Interviewer: The target is UPF0102 protein IAA08_12695 from Eubacteriales, with this sequence: MGKESYESGKFYERQAVLWLKERGYEILEQNFRSPFGEIDIIARQKSQIVFVEVKYRSGNKWGTPQEAVTRQKKRRISNTALYYMTCYCKEKDRQCRFDVLCTDGKEMTLYKNAFDYCGIQSFF

The starting antibody Fv, numbered sequentially along each chain, is: VH: EVQLQQSGAELVRPGASVKLSCTASGFSITDYFMHWVKQRPEQGLEWIGRISTFDRYIRYAPKFQDKATITADTSSNTAYLQLSSLTSEDTAVYYCTRSKLMSSTILAYWGQGTTLTVSS VL: DIQMTQTTSSLSASLGDRVTISCRASQDIYDNLNWYQQKPDGTVKLLIYYASRLQSGVPSRFSGSGSGTDYSLTISNLEQEDIATYFCQQSYSYPTTFGGGTKVEIK

Modelled complex:
């Protein structure tokens, strides 16, 4: 699964961006990195800043949105989101949410509010 | 145990100012958004605004922009709401509450409320 | 601003009843809908967030449903301690706004 699997992952992330744009999302960042982790897509849907994790899974059967992303990954995404909003975001007055965009290669499904912020408590 | 302890009831005259306090225990206010919410008798809840002490950003609801001033003191772990030019419309119970950073304003913990009466 | 409407301001029900409280948003809020319980002594608790997610420590007889502009809170088996006023809140945009409340009383 080396080169083809890696390029398939990049393909699905690119397709996720297009899918979101077609639905009125403004793309703010792609593959945004922080000292704490990475966020696949940062977008805006009208009144909200949306942090999106893209997941490829074969087949039709998905667990809950919470099961699609590990606890550790949720924490990394959360801390990276805080970093983004503190250091890079021009508008701090928008509500935020965390979504998961799942694809099986044929369809894309956006799970809005898939998890809540769960950054490091001791950091705050 | 997470607690938000608010200051006691206030009786003030029209035209005065008042400063209400909310002291947090069991967490640091630097780790959360601290909010204020107004409830007039027999009426719904109105969000006044919130403060984030980690980046010193304050957001107000437009109707409270010229009425309310939200501040905080991290050394005493206390948030404040100052109301100016008081009128009878300011008679209400005022709640402090907190939400997680980077949440869509989910108000998970509430103080006990402070009753403000504006009367001549 | 997004207006939140709870058309029923009060209702009476018997112990053990299934009670449903409705809330309507003036526009799509994309499941950013929370429910709060205010007891007669003024104590306020979060019950439901993101339309349908049960807050920790809240009894499972509470549930939330809905999408788009129409949302509901259901108490499947009304108990004495559920006498309270219930408020919905949209947390989609600033300013966050609340419904007018629905007071639940026991017959």
């Amino acid at each position: 699964m080396g080169k083809e699997s890696y390029e398939s992952g990049k393909f699905y992330e690119r397709q996720a961006v297009l899918w979101l744009k077609e639905r009125g999302y403004e793309i703010l960042e792609q593959n945004f990195r922080s000292p704490f982790g990475e966020i696949d897509i940062i977008a805006r849907q009208k009144s909200q800043i949306v942090f999106v994790e893209v997941k490829y899974r074969s087949g039709n059967k998905w667990g809950t949105p919470q099961e699609a992303v590990t606890r550790q990954k949720k924490r990394r995404i959360s801390n990276t989101a805080l970093y983004y909003m503190t250091c890079y975001c021009k508008e701090k007055d928008r509500q935020c949410r965390f979504d998961v965009l799942c694809t099986d290669g044929k369809e894309m499904t956006l799970y809005k509010n898939a998890f809540d912020y769960c950054g490091i408590q001791s950091f705050f | 145990e997470v607690q938000l302890q608010q200051s006691g009831a206030e009786l003030v005259r029209p035209g005065a100012s008042v400063k209400l306090s909310c002291t947090a225990s069991g967490f640091s206010i630097t780790d959360y958004f601290m909010h204020w919410v107004k409830q007039r008798p027999e009426q719904g809840l109105e969000w006044i605004g919130r403060i984030s002490t980690f980046d010193r950003y304050i957001r107000y609801a437009p109707k409270f922009q010229d009425k309310a001033t939200i501040t905080a003191d991290t050394s005493s772990n206390t948030a404040y709401l100052q109301l100016s030019s008081l009128t009878s419309e300011d008679t209400a119970v005022y709640y402090c509450t907190r939400s997680k950073l980077m949440s869509s304003t989910i108000l998970a913990y509430w103080g006990q409320g402070t009753t403000l009466t504006v009367s001549s | 601003d997004i207006q939140m409407t709870q058309t029923t301001s009060s209702l009476s029900a018997s112990l053990g009843d299934r009670v449903t409280i409705s809330c309507r948003a003036s526009q799509d809020i994309y499941d950013n809908l929370n429910w709060y319980q205010q007891k007669p002594d003024g104590t306020v608790k979060l019950l439901i967030y993101y339309a349908s997610r049960l807050q920790s420590g809240v009894p499972s007889r509470f549930s939330g449903s809905g999408s788009g502009t129409d949302y509901s809170l259901t108490i499947s088996n009304l108990e004495q301690e559920d006498i309270a006023t219930y408020f919905c809140q949209q947390s989609y945009s600033y300013p966050t706004t609340f419904g007018g409340g629905t007071k639940v009383e026991i017959k």

Designer: All the structures and binding outcomes we discuss are computed, and none is measured.

Interviewer: True or false: light Tyr92→Asp makes the antibody a weaker binder.

Designer: True, it is predicted to be much weaker. In the starting design, our template for now, this CDR-L3 tyrosine rests against target Ser47 and Gln48 and hydrogen-bonds to the backbone of target Gln45. With aspartate, no reliable binding pose emerges. A short, charged side chain probably cannot cover that surface as a broad, neutral ring does.

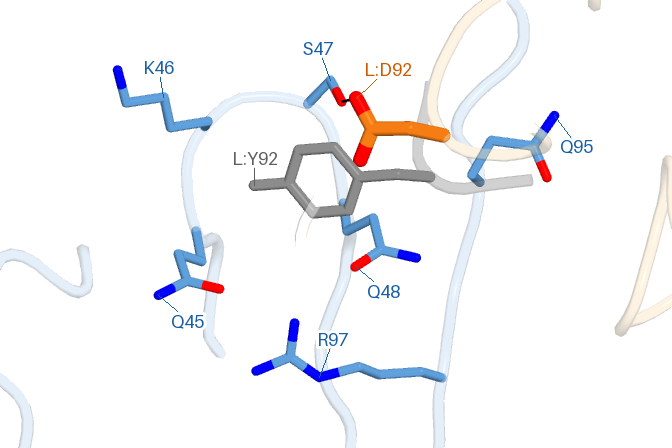
Light Tyr92→Asp, with the old side chain in gray, the new one in orange, and target residues including Gln45, Ser47 and Gln48 in blue. Throughout, dashed lines are the polar contacts of just the one model drawn; the description keeps to bonds found in a majority of the models.

Interviewer: What does light Arg53→Lys do to binding?

Designer: It sharply weakens predicted binding. The CDR-L2 arginine lies against target Asn113 and hydrogen-bonds to its backbone, whereas the lysine variant cannot be placed with confidence. Both residues are positive, so I infer that arginine's reach and flat guanidinium group matter beyond the charge.

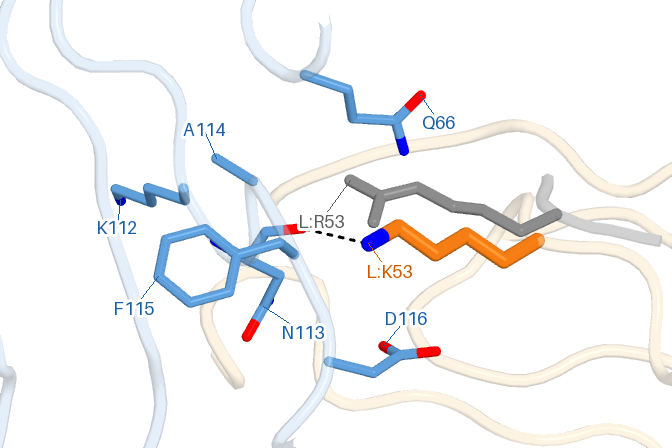
Light Arg53→Lys near target Lys112, Asn113 and Asp116.

Interviewer: Does heavy Tyr32→His reduce affinity for the target?

Designer: Yes, modelled affinity falls steeply. This CDR-H1 tyrosine has no consistent contact with the target, yet histidine leaves the pose uncertain. The contacts don't explain that, though the tyrosine may support neighbouring antibody loops.

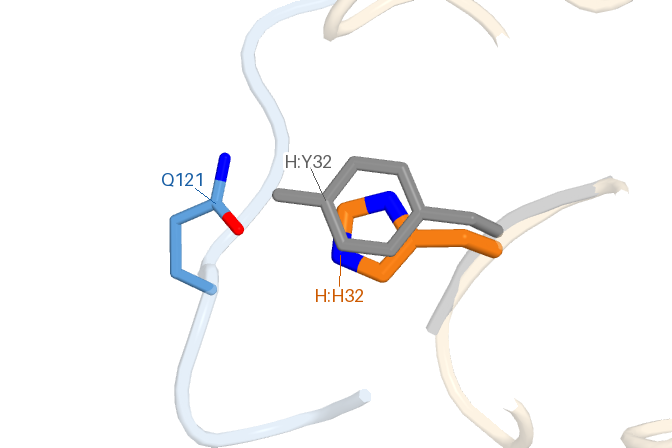
Heavy Tyr32→His laid onto the template's pose, with target Gln121.

Interviewer: Can you tell me whether heavy Tyr32→Trp damages the interface?

Designer: Yes, binding is expected to suffer badly. Again there is no steady target contact to lose, and again no dependable pose results. Since both a smaller and a larger ring fail, tyrosine's particular fit within the antibody may be what counts.

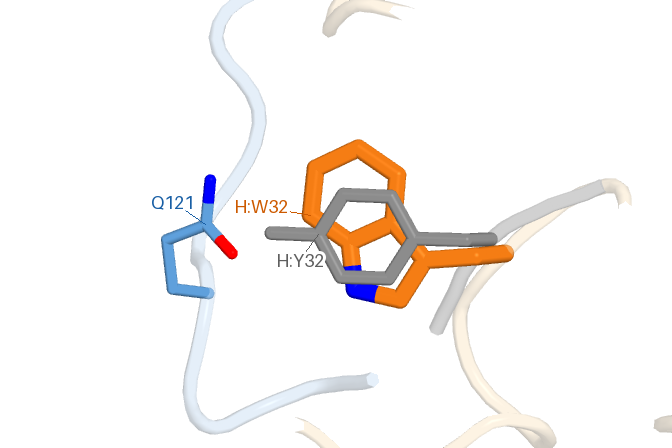
Heavy Tyr32→Trp superimposed on the template's pose, with target Gln121.

Interviewer: Would the heavy Tyr57→Ile variant bind better or worse than the template?

Designer: Far worse, by prediction. The CDR-H2 tyrosine leans on Lys92 and Asp93 in a target loop, and the isoleucine variant finds no convincing placement. Isoleucine is hydrophobic but branched, and that charged loop may prefer a flat ring with a polar tip.

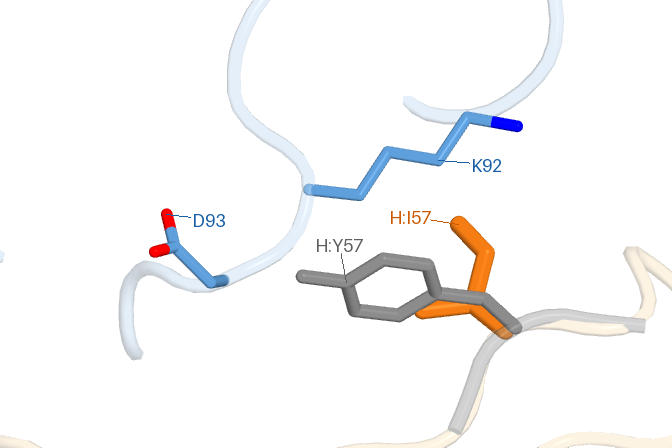
Heavy Tyr57→Ile laid onto the template's pose, beside target Lys92 and Asp93.

Interviewer: True or false: light Tyr30→Asp weakens binding.

Designer: False, the antibody becomes a much stronger predicted binder. The CDR-L1 tyrosine rests against target Gln45. Aspartate instead forms salt bridges with target Arg97 and Lys112, and sits snugly against the latter. Elsewhere, heavy Tyr57 loses contact with target Asp93, and light Tyr92 loses its hydrogen bond to target Gln45. Pairing one carboxylate with two positive side chains apparently outweighs those losses. This variant becomes the template.

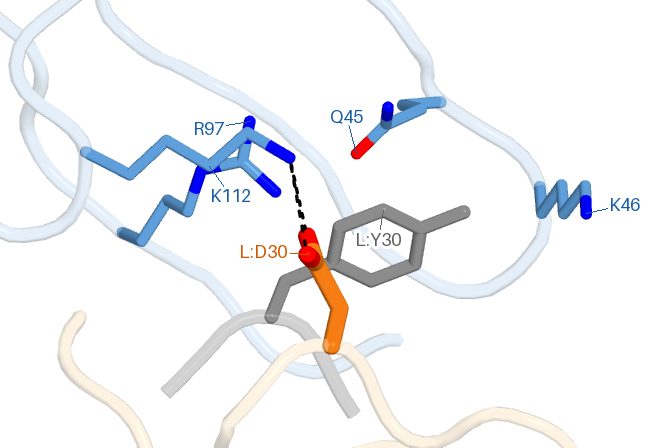
Light Tyr30→Asp among target Gln45, Lys46, Arg97 and Lys112.

Interviewer: What does heavy Leu101→Phe do to binding?

Designer: It greatly weakens computed binding. In the template, this CDR-H3 leucine nestles against target Tyr117 and Gln121. With phenylalanine, the complex has no trustworthy arrangement. Both side chains are hydrophobic, so the likely problem is shape: a larger, rigid ring may not fit where leucine does.

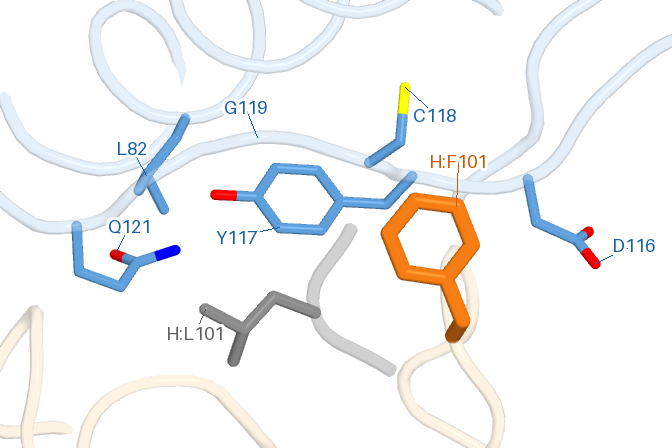
Heavy Leu101→Phe laid onto the template's pose, near target Leu82, Tyr117 and Gln121.

Interviewer: Does heavy Tyr57→Arg reduce affinity?

Designer: Yes, predicted affinity drops a long way. Where tyrosine touches target Lys92, arginine ends up against target Tyr6, with the antibody in a shifted pose. A positive charge may be unwelcome beside that lysine, but neutral isoleucine also fails here, so losing the tyrosine is the simpler explanation.

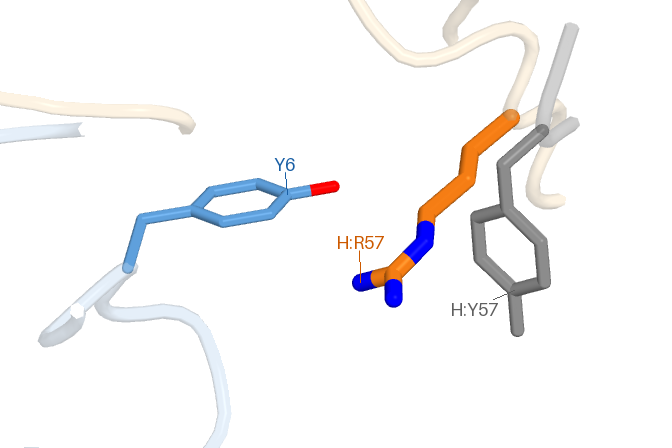
Heavy Tyr57→Arg near target Tyr6, with the template laid onto the variant's pose.

Interviewer: Could you say whether light Tyr50→His damages the interface?

Designer: No, predicted binding holds at about the same level. The CDR-L2 tyrosine both touches and hydrogen-bonds to target Asn113. Histidine keeps the contact without the bond, which suggests that a ring against this asparagine is enough. The template keeps its tyrosine.

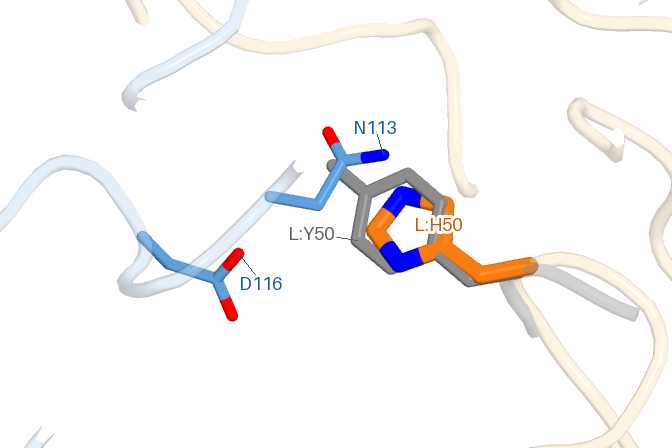
Light Tyr50→His beside target Asn113 and Asp116.

Interviewer: Would heavy Tyr57→Ala bind better or worse than the template?

Designer: Much worse, in the prediction. Alanine gives up the contact with target Lys92 and makes no lasting replacement, and the antibody changes position. A branched, a charged and a tiny side chain all fail here, so I infer that the tyrosine helps hold the antibody's orientation on that loop.

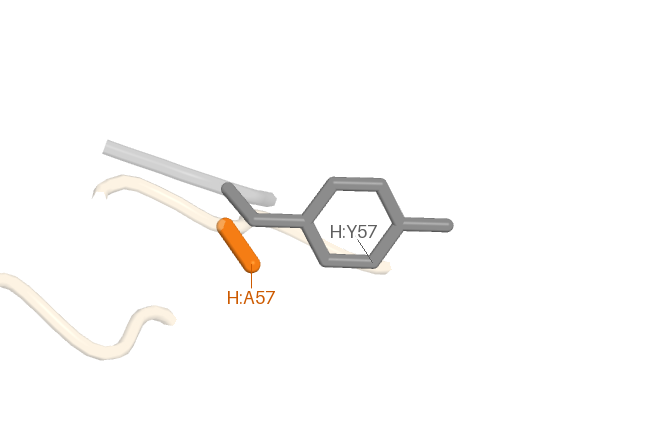
Heavy Tyr57→Ala, with the template laid onto the variant's pose and no target residue near enough to draw.

Interviewer: True or false: heavy Thr105→Tyr makes a weaker binder.

Designer: True, it is predicted to be weaker. This CDR-H3 threonine hydrogen-bonds to target Gln95 through both backbone and side chain, while tyrosine merely rests against it. Heavy Ser103 and Ser104 also lose their hydrogen bonds to the backbones of target Tyr117 and Cys96, respectively, and heavy Met102 trades target Phe98 for Phe51. The bulky ring seems to push the loop out of alignment with its hydrogen-bond partners.

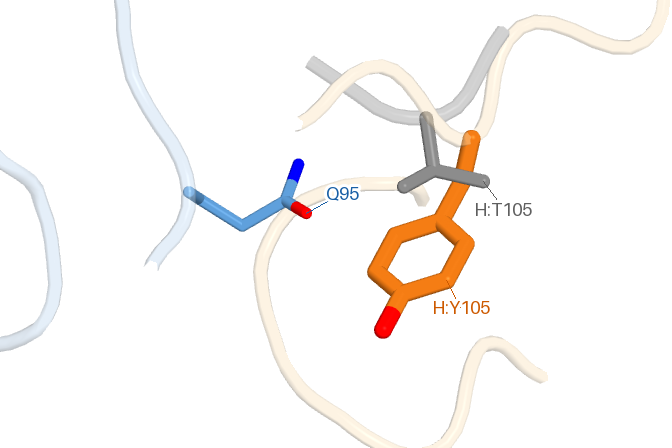
Heavy Thr105→Tyr beside target Gln95.

Interviewer: What does light Tyr92→Phe do to binding?

Designer: Nothing notable; modelled binding holds steady. Phenylalanine keeps the contacts with target Ser47 and Gln48 and adds one with target Lys46. The tyrosine's hydrogen bond is already absent in this template, so its hydroxyl looks dispensable. Taken with the aspartate variant, this points to the ring as the useful part. Tyrosine stays in the template.

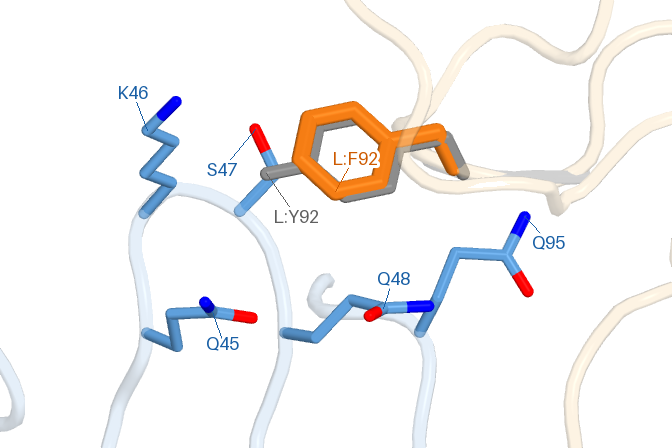
Light Tyr92→Phe alongside target Lys46, Ser47 and Gln48.

Interviewer: Does heavy Ser103→Gly reduce affinity?

Designer: No, predicted affinity increases. The CDR-H3 serine hydrogen-bonds to the backbone of target Tyr117, whereas glycine makes a backbone-to-backbone bond with Cys96 in a target strand. Heavy Met102 now touches that cysteine too, and heavy Tyr57 regains target Asp93. In exchange, heavy Lys100 loses its close packing with target Asp116, keeping the salt bridge, and light Arg53 loses a hydrogen bond to the backbone of target Lys112. Glycine's conformational freedom probably lets the loop settle along the strand. The mutation joins light Asp30 in the template.

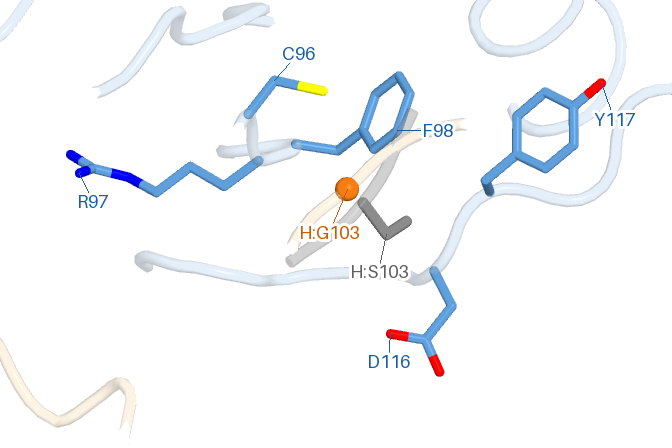
Heavy Ser103→Gly near target Cys96, Phe98 and Tyr117.

Interviewer: Can you tell me whether heavy Asp55→Val damages the interface?

Designer: Yes, computed binding suffers severely. This CDR-H2 aspartate touches target Thr86 and forms a salt bridge with target Lys92. Valine instead lies against Leu82, Tyr83 and Thr86 on the target helix, and the pose moves. Heavy Leu101 loses target Tyr117, heavy Met102 loses target Met85, and heavy Ser104 loses its backbone bond to target Cys96. The new hydrophobic contact apparently cannot repay the missing charge pair and the disturbance to CDR-H3.

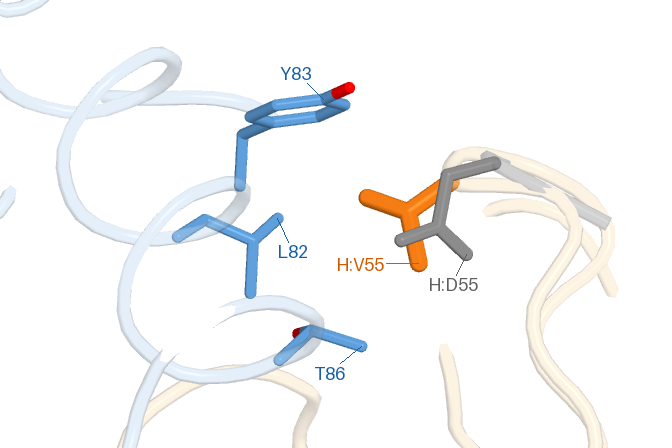
Heavy Asp55→Val near target Leu82, Tyr83 and Thr86, with the template laid onto the variant's pose.

Interviewer: Would heavy Leu101→Tyr bind better or worse than the template?

Designer: It is expected to bind far worse. The leucine now contacts target Leu82 and Tyr117, and tyrosine leaves no credible pose. Phenylalanine has the same effect in the earlier template, so aromatic bulk, with or without a hydroxyl, seems ill suited to this space.

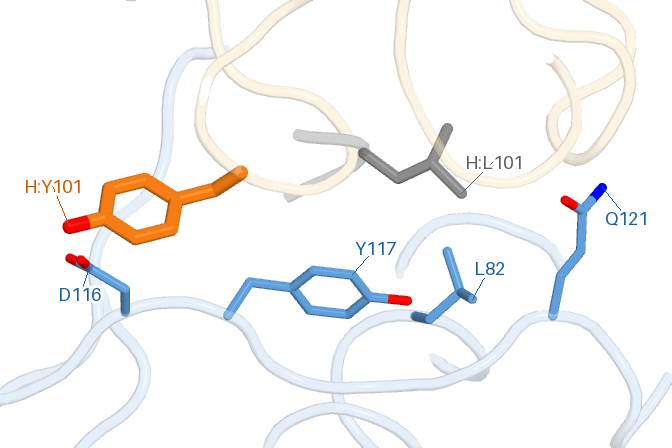
Heavy Leu101→Tyr superimposed on the template's pose, near target Leu82 and Tyr117.

Interviewer: True or false: heavy Gly103→Arg weakens binding.

Designer: True, predicted binding becomes much weaker. Arginine reaches target Asp116 and forms a salt bridge, while heavy Lys100 and light Arg53 recover the contacts they lose with glycine. However, the backbone bond from heavy position 103 to target Cys96 disappears, as does heavy Met102's contact with that cysteine. A close fit to the strand appears to be worth more than an extra charge pair.

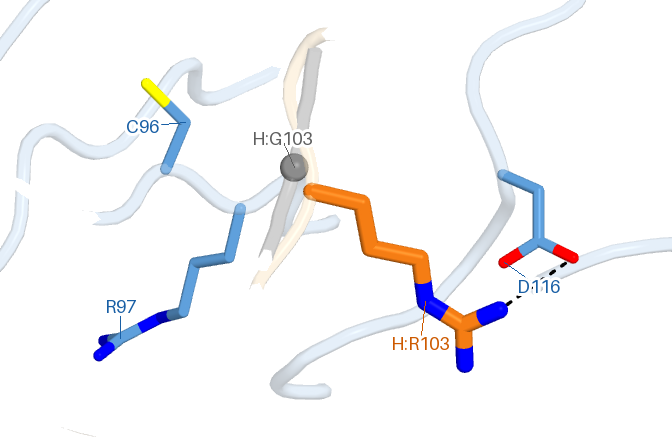
Heavy Gly103→Arg among target Cys96, Arg97 and Asp116.

Interviewer: What does heavy Lys100→Leu do to binding?

Designer: It weakens modelled binding drastically. This CDR-H3 lysine forms a salt bridge with target Asp116 and lies against target Tyr117. The leucine variant has no well-defined pose. Leucine offers hydrocarbon surface but no charge, so it probably leaves that aspartate without a partner.

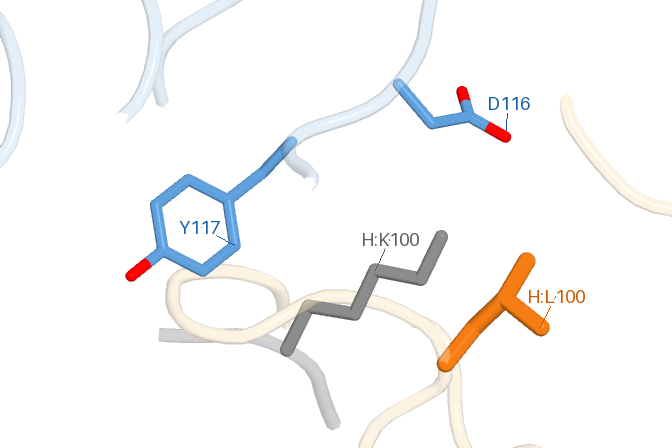
Heavy Lys100→Leu laid onto the template's pose, beside target Asp116 and Tyr117.

Interviewer: Which design comes out best overall?

Designer: The one carrying light Tyr30→Asp/heavy Ser103→Gly. It is predicted to bind far better than the starting design, although confidence in its modelled interface is only moderate. Its sequence is: VH: EVQLQQSGAELVRPGASVKLSCTASGFSITDYFMHWVKQRPEQGLEWIGRISTFDRYIRYAPKFQDKATITADTSSNTAYLQLSSLTSEDTAVYYCTRSKLMGSTILAYWGQGTTLTVSS VL: DIQMTQTTSSLSASLGDRVTISCRASQDIDDNLNWYQQKPDGTVKLLIYYASRLQSGVPSRFSGSGSGTDYSLTISNLEQEDIATYFCQQSYSYPTTFGGGTKVEIK

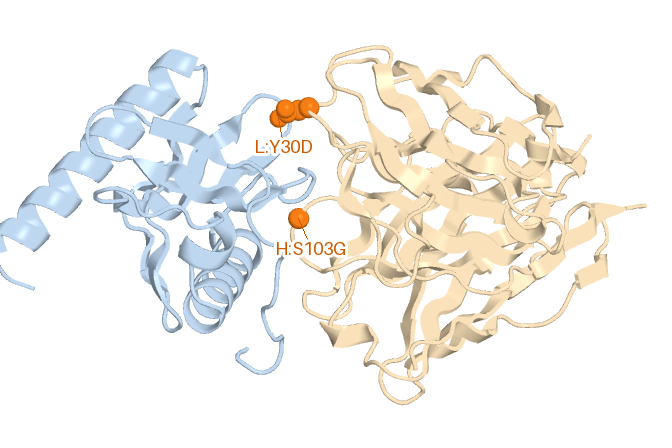
The whole final complex, with the target in pale blue, the antibody in pale orange and the side chains that differ from the start as orange spheres.

Interviewer: What does this target want from a binder?

Designer: The predictions favor a CDR-H3 that fits closely along the target's strand. Glycine at heavy 103 and its neighbour Ser104 pair with the backbone of target Cys96, while the small, polar heavy Thr105 bonds to target Gln95. Heavy position 101 favors leucine over aromatic rings. Heavy Met102 sits in a hydrophobic patch that includes target Leu82, Met85 and Phe98, though no variant tests it.

Around that centre, they favor matched charges: aspartate at light 30 for target Arg97 and Lys112, aspartate at heavy 55 for target Lys92, and lysine at heavy 100 for target Asp116. They also favor keeping arginine at light 53 and tyrosine at heavy 32 and 57. Light 50 tolerates histidine and light 92 tolerates phenylalanine, both of which preserve a ring.

They argue against adding bulk at heavy 101, 103 or 105, swapping salt-bridging residues for hydrophobic ones, and removing the rings at heavy 57 or light 92. A new contact brings no predicted benefit here when it costs CDR-H3 its backbone pairing with the target.